# Designing a minibinder against Effusibacillus CheW

The target was the chemotaxis protein CheW from Effusibacillus.

Target sequence: MAIETTKAIICKIGQEEYALDVSHVLSIERLQNIRSMPHTEEYMAGIMELRGSVVPVMNLRVWLGFGKAGDVDQDHKRIVVTESNGQKLGLIVDAATDVLDIAKETLQAVEMQQGAREVNQVVNLDGRLILVLNVPNLIKQLDVSIFDNMETA

Starting binder sequence: MTREELFERAVRALVERLRRAVDDGDEAAIEEARRIFRELLGFDDDEFEEGLEQLKRSDDPSGLFIIYARGQDRYYDALDALERELQ

Predicted complex (target, then binder):
Amino acid sequence: MAIETTKAIICKIGQEEYALDVSHVLSIERLQNIRSMPHTEEYMAGIMELRGSVVPVMNLRVWLGFGKAGDVDQDHKRIVVTESNGQKLGLIVDAATDVLDIAKETLQAVEMQQGAREVNQVVNLDGRLILVLNVPNLIKQLDVSIFDNMETA
Amino acid sequence: MTREELFERAVRALVERLRRAVDDGDEAAIEEARRIFRELLGFDDDEFEEGLEQLKRSDDPSGLFIIYARGQDRYYDALDALERELQ
């Protein structure tokens, strides 16, 4: 029986590493050309134009509660553009550093008490604890919140 | 085969050649790879240097190069150019 793996991009956000399933990643963009939007949540950085489409962009560091991004090299910051069920979302990360195959049997479920329900698995790779970000769950959460907040503008 | 699959195959071949050049200390081959990534794929020097760092650390450095290439303004131009080179 073959070992099942998933391919993930590894991102740094704050002091932690996060894995995102590559199947939900469209591209990695330079952190530039984000247009701010009034009356949005603090974690919403704004919107970007990507090949004729308008894509909302969020600051994942702020969403996860790691505070201000003042101690990370701005030249390494990227926008990871994700997609699920036809909806696109740009995620500002502190760096996008690696692509790995993760054996599914090494994934361990976790229960986050408050907040980040989109982080529901971890993997331990030789002492590196990497948190798994569930992109479809994140987009689903924000889809509802974004519609409610943006319609009041 | 789609032109996207052809692109990924071409990038994987280029990265393998780059990996060998780095392992061998072949600076001329490294600079040739830098030129190819710049001219055909739109990488700037910072993006290429990030890719070089990942060659030293990553289990799949081709994957990172591919994803960065998709974010380039010239991505579709690169696909078209690659398709013409193979005809």

All structures and binding effects described here came from structure-based prediction, and none was measured.

## Helix 4 and the target strand around Ile28

The first candidate carried Ile67→Leu in the binder's helix 4, and it was predicted to bind more tightly than the starting design. The starting binder could not be placed reliably on the target. Leu67, however, rested against the target's Val25 and Ile28, and its backbone hydrogen-bonded to that of Ile28. Leucine branches farther from the backbone than isoleucine, which may have suited this hydrophobic spot. The candidate became the best design so far.

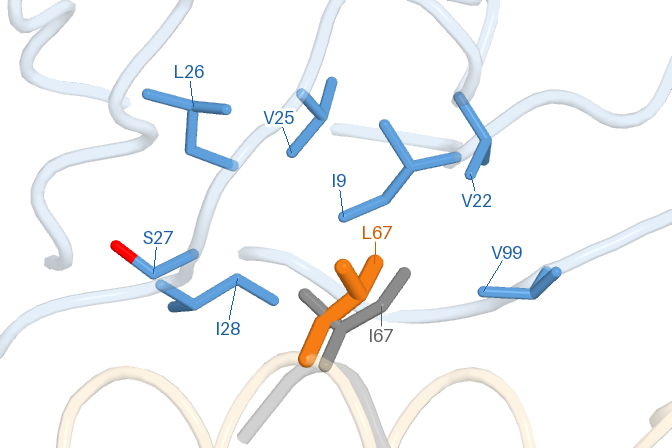
Ile67→Leu near the target's Val25, Ile28 and Val99, with the old side chain gray, the new one orange and target residues blue. In every panel, a dashed line is a polar contact in that particular model; the description keeps to bonds found in a majority of the models.

The Arg70→Ile candidate was predicted to bind less avidly than the best design so far. In the same helix, Arg70 had lain against the target's Ser27 and made a backbone hydrogen bond to its Arg51. With isoleucine, the binder's placement became uncertain, suggesting that a short, nonpolar side chain suited this polar site poorly. Arg70 stayed.

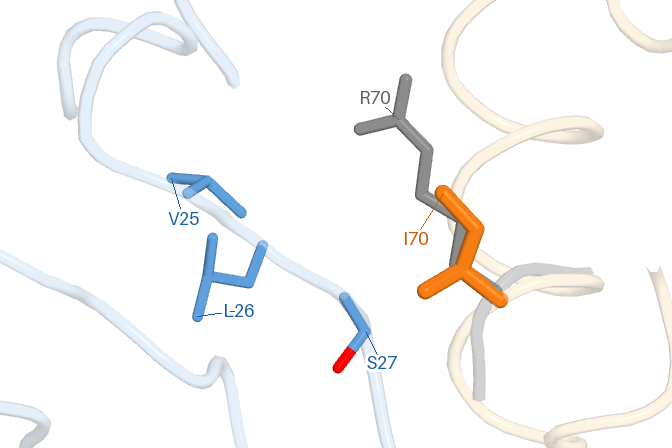
Arg70→Ile laid onto the earlier pose, beside the target's Val25, Leu26 and Ser27.

## Helices 3 and 4 across the target's strands

If Glu47→Leu were made in helix 3, binding would be expected to suffer. Glu47 had formed a salt bridge with the target's Arg30, which leucine could not replace, and no dependable binding mode emerged. The charge pair seemed to help position the binder, and the glutamate was retained.

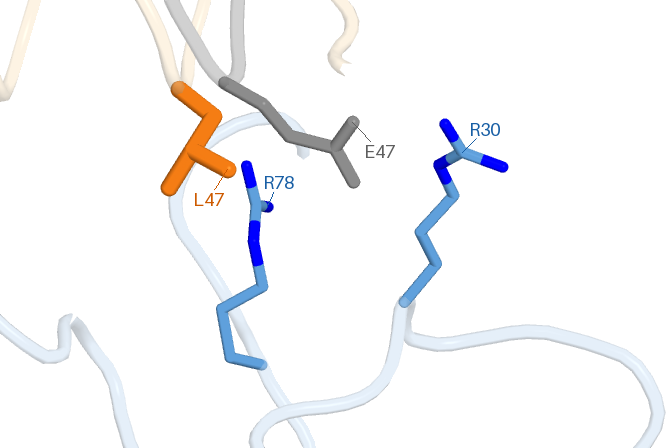
Glu47→Leu laid onto the earlier pose, with the target's Arg30 and Arg78.

Following Gly63→Ile in helix 4, the modelled complex was far more stable. Glycine had only grazed the target's Val99, whereas isoleucine reached Lys7, Val22 and Val99, probably filling space between the two valines and the hydrocarbon stem of the lysine. The binder's Glu50 and Gln54 also settled against the target's Thr97 and Val99, respectively. These gains apparently outweighed a lost contact between binder Tyr68 and target Arg78, and the approach of binder Asp59 to the similarly charged target Asp101. Ile63 was carried forward with Leu67.

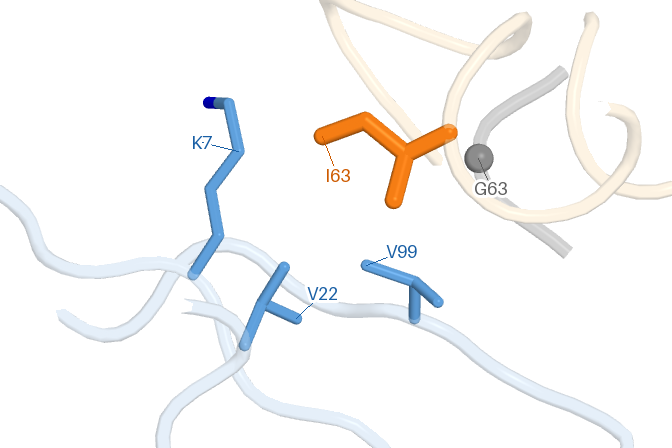
Gly63→Ile among the target's Lys7, Val22 and Val99.

Against the best design so far, Arg57→Asn in helix 3 was predicted to leave a poorer binder. Arg57 had leaned on the target's Asp98 and formed a salt bridge with it. Asparagine is shorter and neutral, and the binder moved, bringing Asn57 to the target's Leu26 and taking binder Glu50 off target Thr97. The salt bridge had probably helped fix the orientation, and Arg57 stayed.

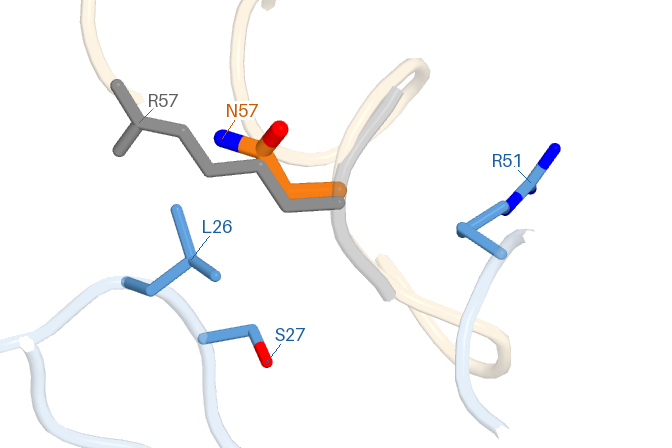
Arg57→Asn with the old binder laid onto the new pose, near the target's Leu26, Ser27 and Arg51.

The Asp46→His candidate and the best design so far were predicted to bind about equally well. Asp46, in helix 3, had no consistent partner, while histidine met the target's His76. That added contact evidently counted for little, and the replacement was not kept.

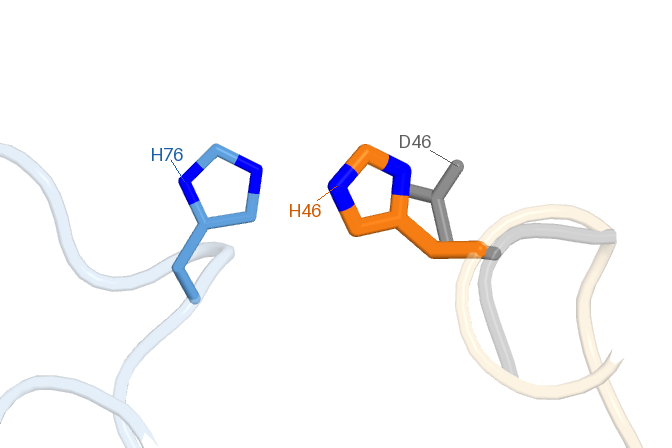
Asp46→His beside the target's His76.

## The polar and hydrophobic contacts of helix 4

The Arg70→Glu candidate was predicted to bind less avidly than the best design so far. In that design, Arg70 hydrogen-bonded to the backbone of the target's Leu26 and lay along Ser27. Glu70 made only a backbone hydrogen bond to the target's Arg51. Binder Glu50 traded target Thr97 for His76, and binder Gln54 left target Val99, while binder Ser58 gained a hydrogen bond to the Val99 backbone and binder Asp46 neared the negative target Asp75. Neither isoleucine nor glutamate offers arginine's long reach and hydrogen-bond donors, which may explain both results. Arg70 remained.

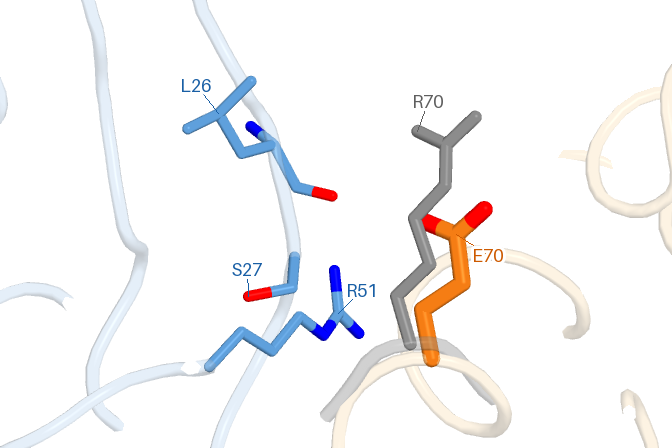
Arg70→Glu with the target's Leu26, Ser27 and Arg51.

If Leu64→Pro were made, predicted binding would be almost untouched. Leu64 had covered the target's Thr97 and Val99, but proline reached only Val99. The binder's Glu50 and Gln54 lost their packing, and its Tyr68 lost a hydrogen bond to the target's Ala96 backbone. In exchange, Glu50 formed a salt bridge with target Arg78, and binder Gln54 and Ser58 bonded to the backbone of target Thr97 and Val99, respectively. Proline is often tolerated near the start of a helix, and the gains may have balanced the losses. Leu64 was retained.

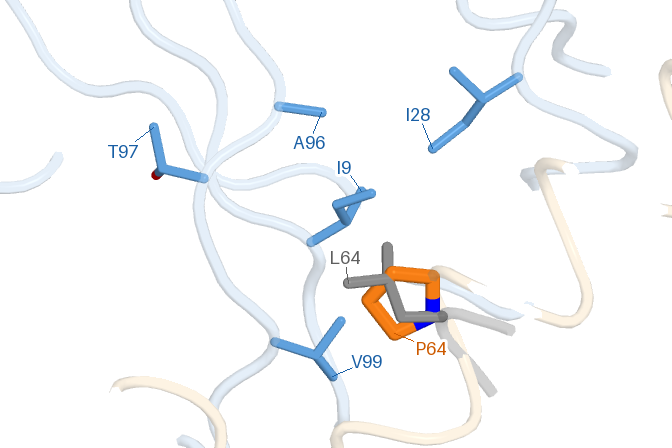
Leu64→Pro near the target's Ile9, Thr97 and Val99.

Following Leu67→Arg, the predicted complex was far less stable. Leu67 had nestled against the target's Val25, Ser27 and Ile28 while hydrogen-bonding backbone to backbone with Ile28. The arginine candidate could not be positioned with confidence, plausibly because burying a charge on this largely hydrophobic patch was costly. Of the three side chains tried here, only leucine gave a well-defined complex, and it stayed.

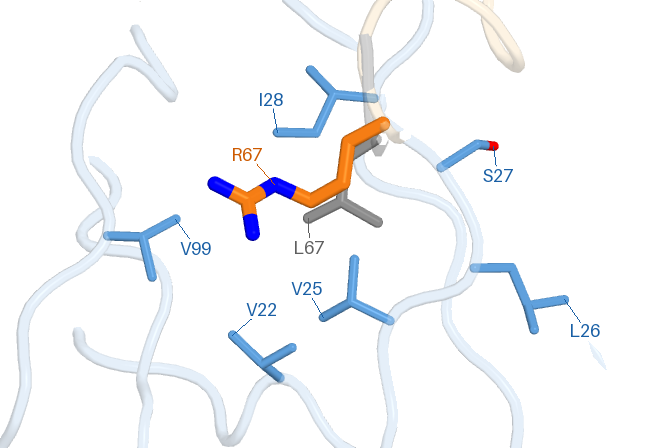
Leu67→Arg laid onto the earlier pose, near the target's Val25, Ser27 and Ile28.

## The loop between helices 3 and 4

Against the best design so far, Ser58→Asp was predicted to leave a poorer binder. Ser58 had brushed the target's Val99, and aspartate found no lasting partner. Binder Gln54 exchanged its packing against target Val99 for a hydrogen bond to the Thr97 backbone, and binder Asp59 drew away from target Asp101. These changes did not clearly explain the result, although another negative charge in an already acidic loop may have been unwelcome. The replacement was dropped.

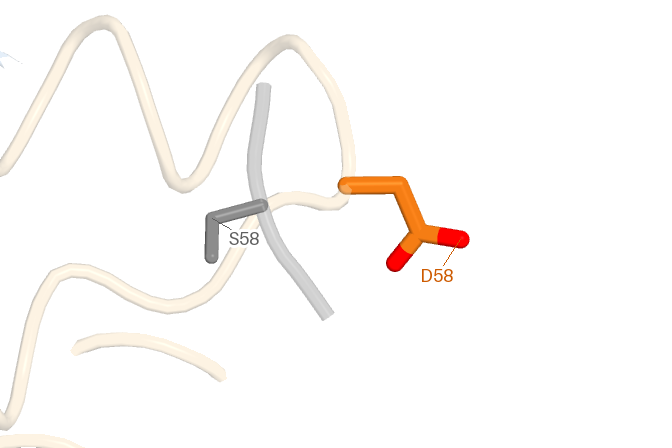
Ser58→Asp with the old binder laid onto the new pose, where no target residue is close enough to be drawn.

For Ser58→Ile versus the best design so far, the prediction was much weaker binding. Isoleucine made fuller contact with the target's Val99 than serine had, so the contacts did not account for the decline. Since aspartate had also fared worse, the loop may have needed a small, neutral residue to hold its shape. Ser58 stayed.

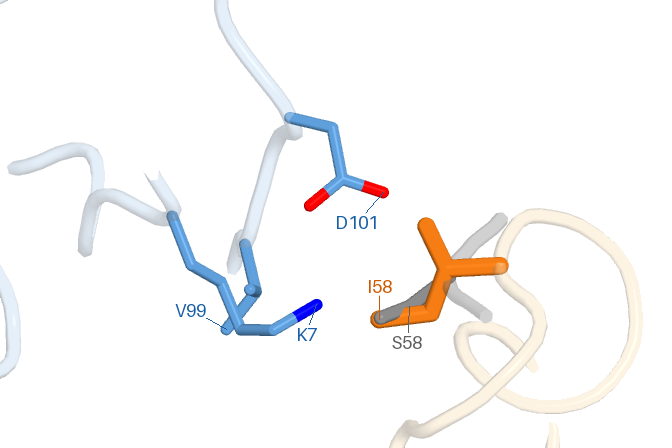
Ser58→Ile near the target's Lys7, Val99 and Asp101.

The Asp59→Gly candidate was predicted to bind far less avidly than the best design so far. Asp59 had formed a salt bridge with the target's Lys7, despite sitting near the negative Asp101. With glycine, the binding mode became uncertain. Losing the bridge and loosening the loop probably cost more than relieving the repulsion gained, and Asp59 was kept.

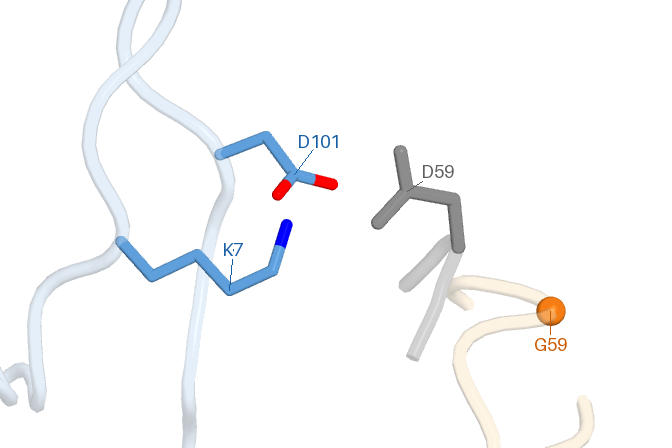
Asp59→Gly laid onto the earlier pose, with the target's Lys7 and Asp101.

## The surface around the target's Ala96 and Thr97

If Glu50→Ile were made in helix 3, binding would be expected to improve greatly. Glu50 had rested against the target's Thr97, whereas isoleucine made only glancing contact with His76, Ala96 and Thr97. Elsewhere, binder Glu47 came to lie against target Arg78 and binder Ser58 hydrogen-bonded to the target's Val99 backbone, although binder Gln54 left Val99 and binder Asp46 approached target Asp75. Isoleucine's own contacts hardly explained so large a gain. Removing a charge from the interface may have let neighboring residues settle better. Ile50 joined Ile63 and Leu67 in the best design so far.

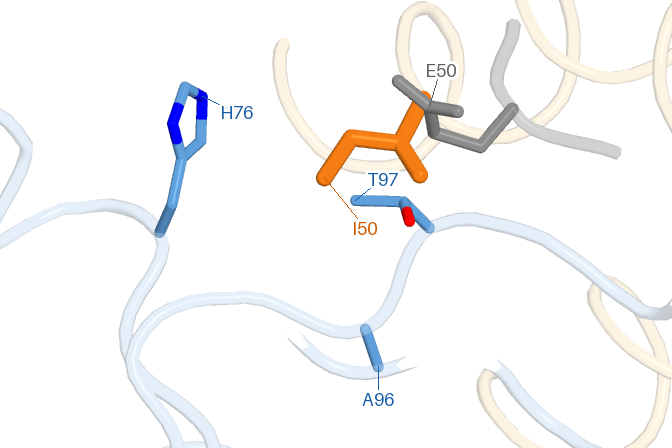
Glu50→Ile near the target's His76, Ala96 and Thr97.

Following Leu64→Phe, the computed complex was far less stable. Leu64 had by now fitted against the target's Ile9, Thr97 and Val99, but phenylalanine only skimmed Ala96, Thr97 and Val99. Binder Arg57 lost its hydrogen bond to the target's Thr97 backbone, and binder Ser58 lost its packing against Val99. New contacts from the binder's Ile50 and Gln54 did not compensate. Given that the smaller proline had been tolerated in an earlier design, the aromatic ring was probably too bulky. Leu64 remained.

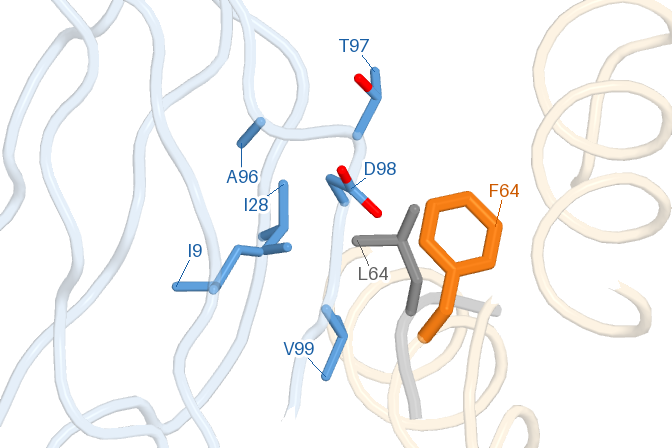
Leu64→Phe near the target's Ile9, Ala96, Thr97 and Val99.

Against the best design so far, Tyr68→Leu in helix 4 was predicted to leave a much poorer binder. Tyr68 had spanned the target's Ile28 and Arg78 and hydrogen-bonded to the Ala96 backbone. Leucine kept only the Ile28 contact, and the binder's Arg57 and Ser58 lost contacts while Ile50 and Gln54 gained some, much as in the previous candidate. The site appeared to favor a broad ring with a polar tip, so Tyr68 stayed.

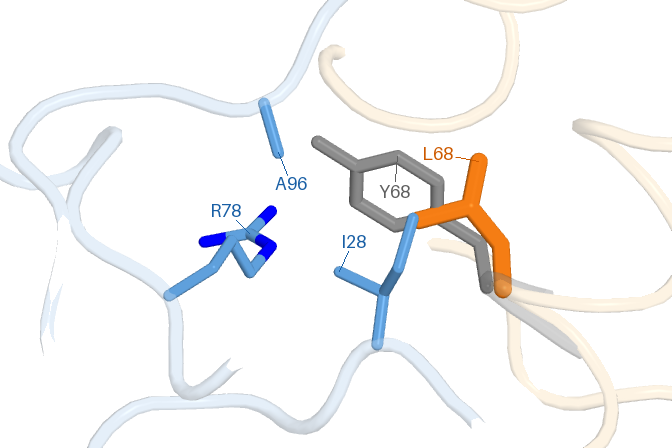
Tyr68→Leu with the target's Ile28, Arg78 and Ala96.

## Charge pairs in and beside the loop

For Asp60→Tyr versus the best design so far, the prediction was far weaker binding. In the loop, Asp60 had sat against the target's Lys7 and formed a salt bridge with it. With tyrosine, the binder adopted a different position, and the ring met the target's Arg51. The binder's Arg57 and Ser58 lost their hydrogen bonds to the target's backbone. The small acidic side chain had probably anchored the loop, and it was kept.

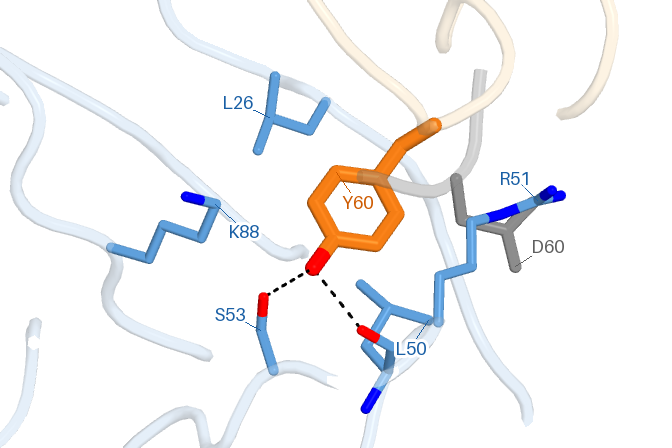
Asp60→Tyr with the old binder laid onto the new pose, near the target's Leu26, Leu50 and Arg51.

The Arg57→Met candidate was predicted to bind less avidly than the best design so far. Arg57 had supplied both a salt bridge to the target's Asp98 and a hydrogen bond to the Thr97 backbone, whereas methionine merely brushed Asp98. The binder's Ser58 lost its hold on target Val99, though Ile50 and Gln54 gained contacts. Neither polar asparagine nor long, nonpolar methionine had matched arginine, which suggested that its positive charge mattered. Arg57 stayed.

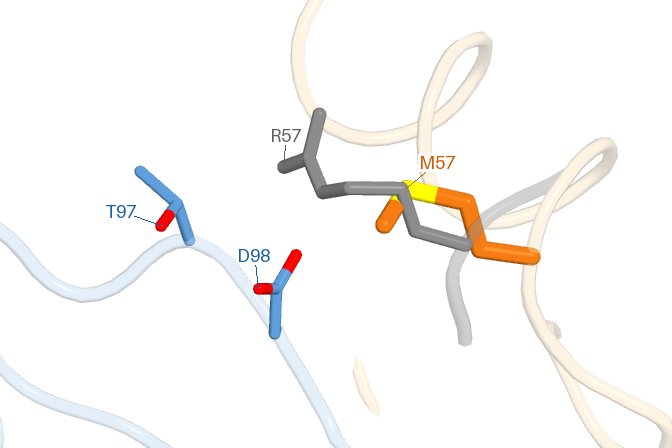
Arg57→Met beside the target's Thr97 and Asp98.

## The overall best design

The best design combined Glu50→Ile/Gly63→Ile/Ile67→Leu. It was predicted to bind far better than the starting design, with a confidently modelled interface.

Final binder sequence: MTREELFERAVRALVERLRRAVDDGDEAAIEEARRIFRELLGFDDDEFEIGLEQLKRSDDPSILFILYARGQDRYYDALDALERELQ

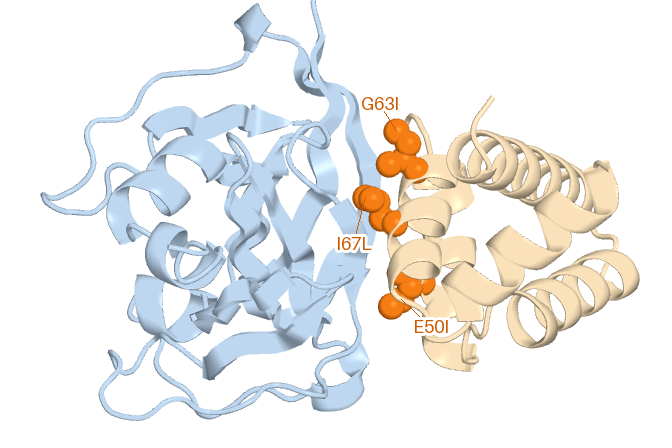
The whole final complex, with the target pale blue, the binder pale orange and the side chains that differ from the start as orange spheres.

## What CheW wants from a binder

The predictions favored a hydrophobic center on helix 4. Binder Ile63, Leu64 and Leu67 together covered the target's Ile9, Val22, Val25, Ile28 and Val99, and binder Tyr68 added ring packing and a hydrogen bond to the target's Ala96 backbone. Shape mattered as well as hydrophobicity: leucine was preferred to isoleucine at 67, and to phenylalanine at 64. Nearby, position 50 did better with isoleucine than with glutamate.

Around this center, the predictions favored complementary charges and hydrogen bonds. Binder Glu47 paired with target Arg30 and Arg78, binder Arg57 with target Asp98, and binder Asp60 with target Lys7, while binder Arg70 reached the target's Leu26 backbone. The loop did best with a small serine at 58 and an aspartate at 59, both hydrogen-bonding to the target's backbone at Val99. Position 46 was indifferent to the one replacement tried.

The predictions argued against a charge at binder position 67, an aromatic ring at 64, loss of the tyrosine at 68, larger side chains at 58 or 60, and glycine at 59. They also argued against giving up the charged residues at 47, 57 and 70, even where the replacement found a new contact of its own.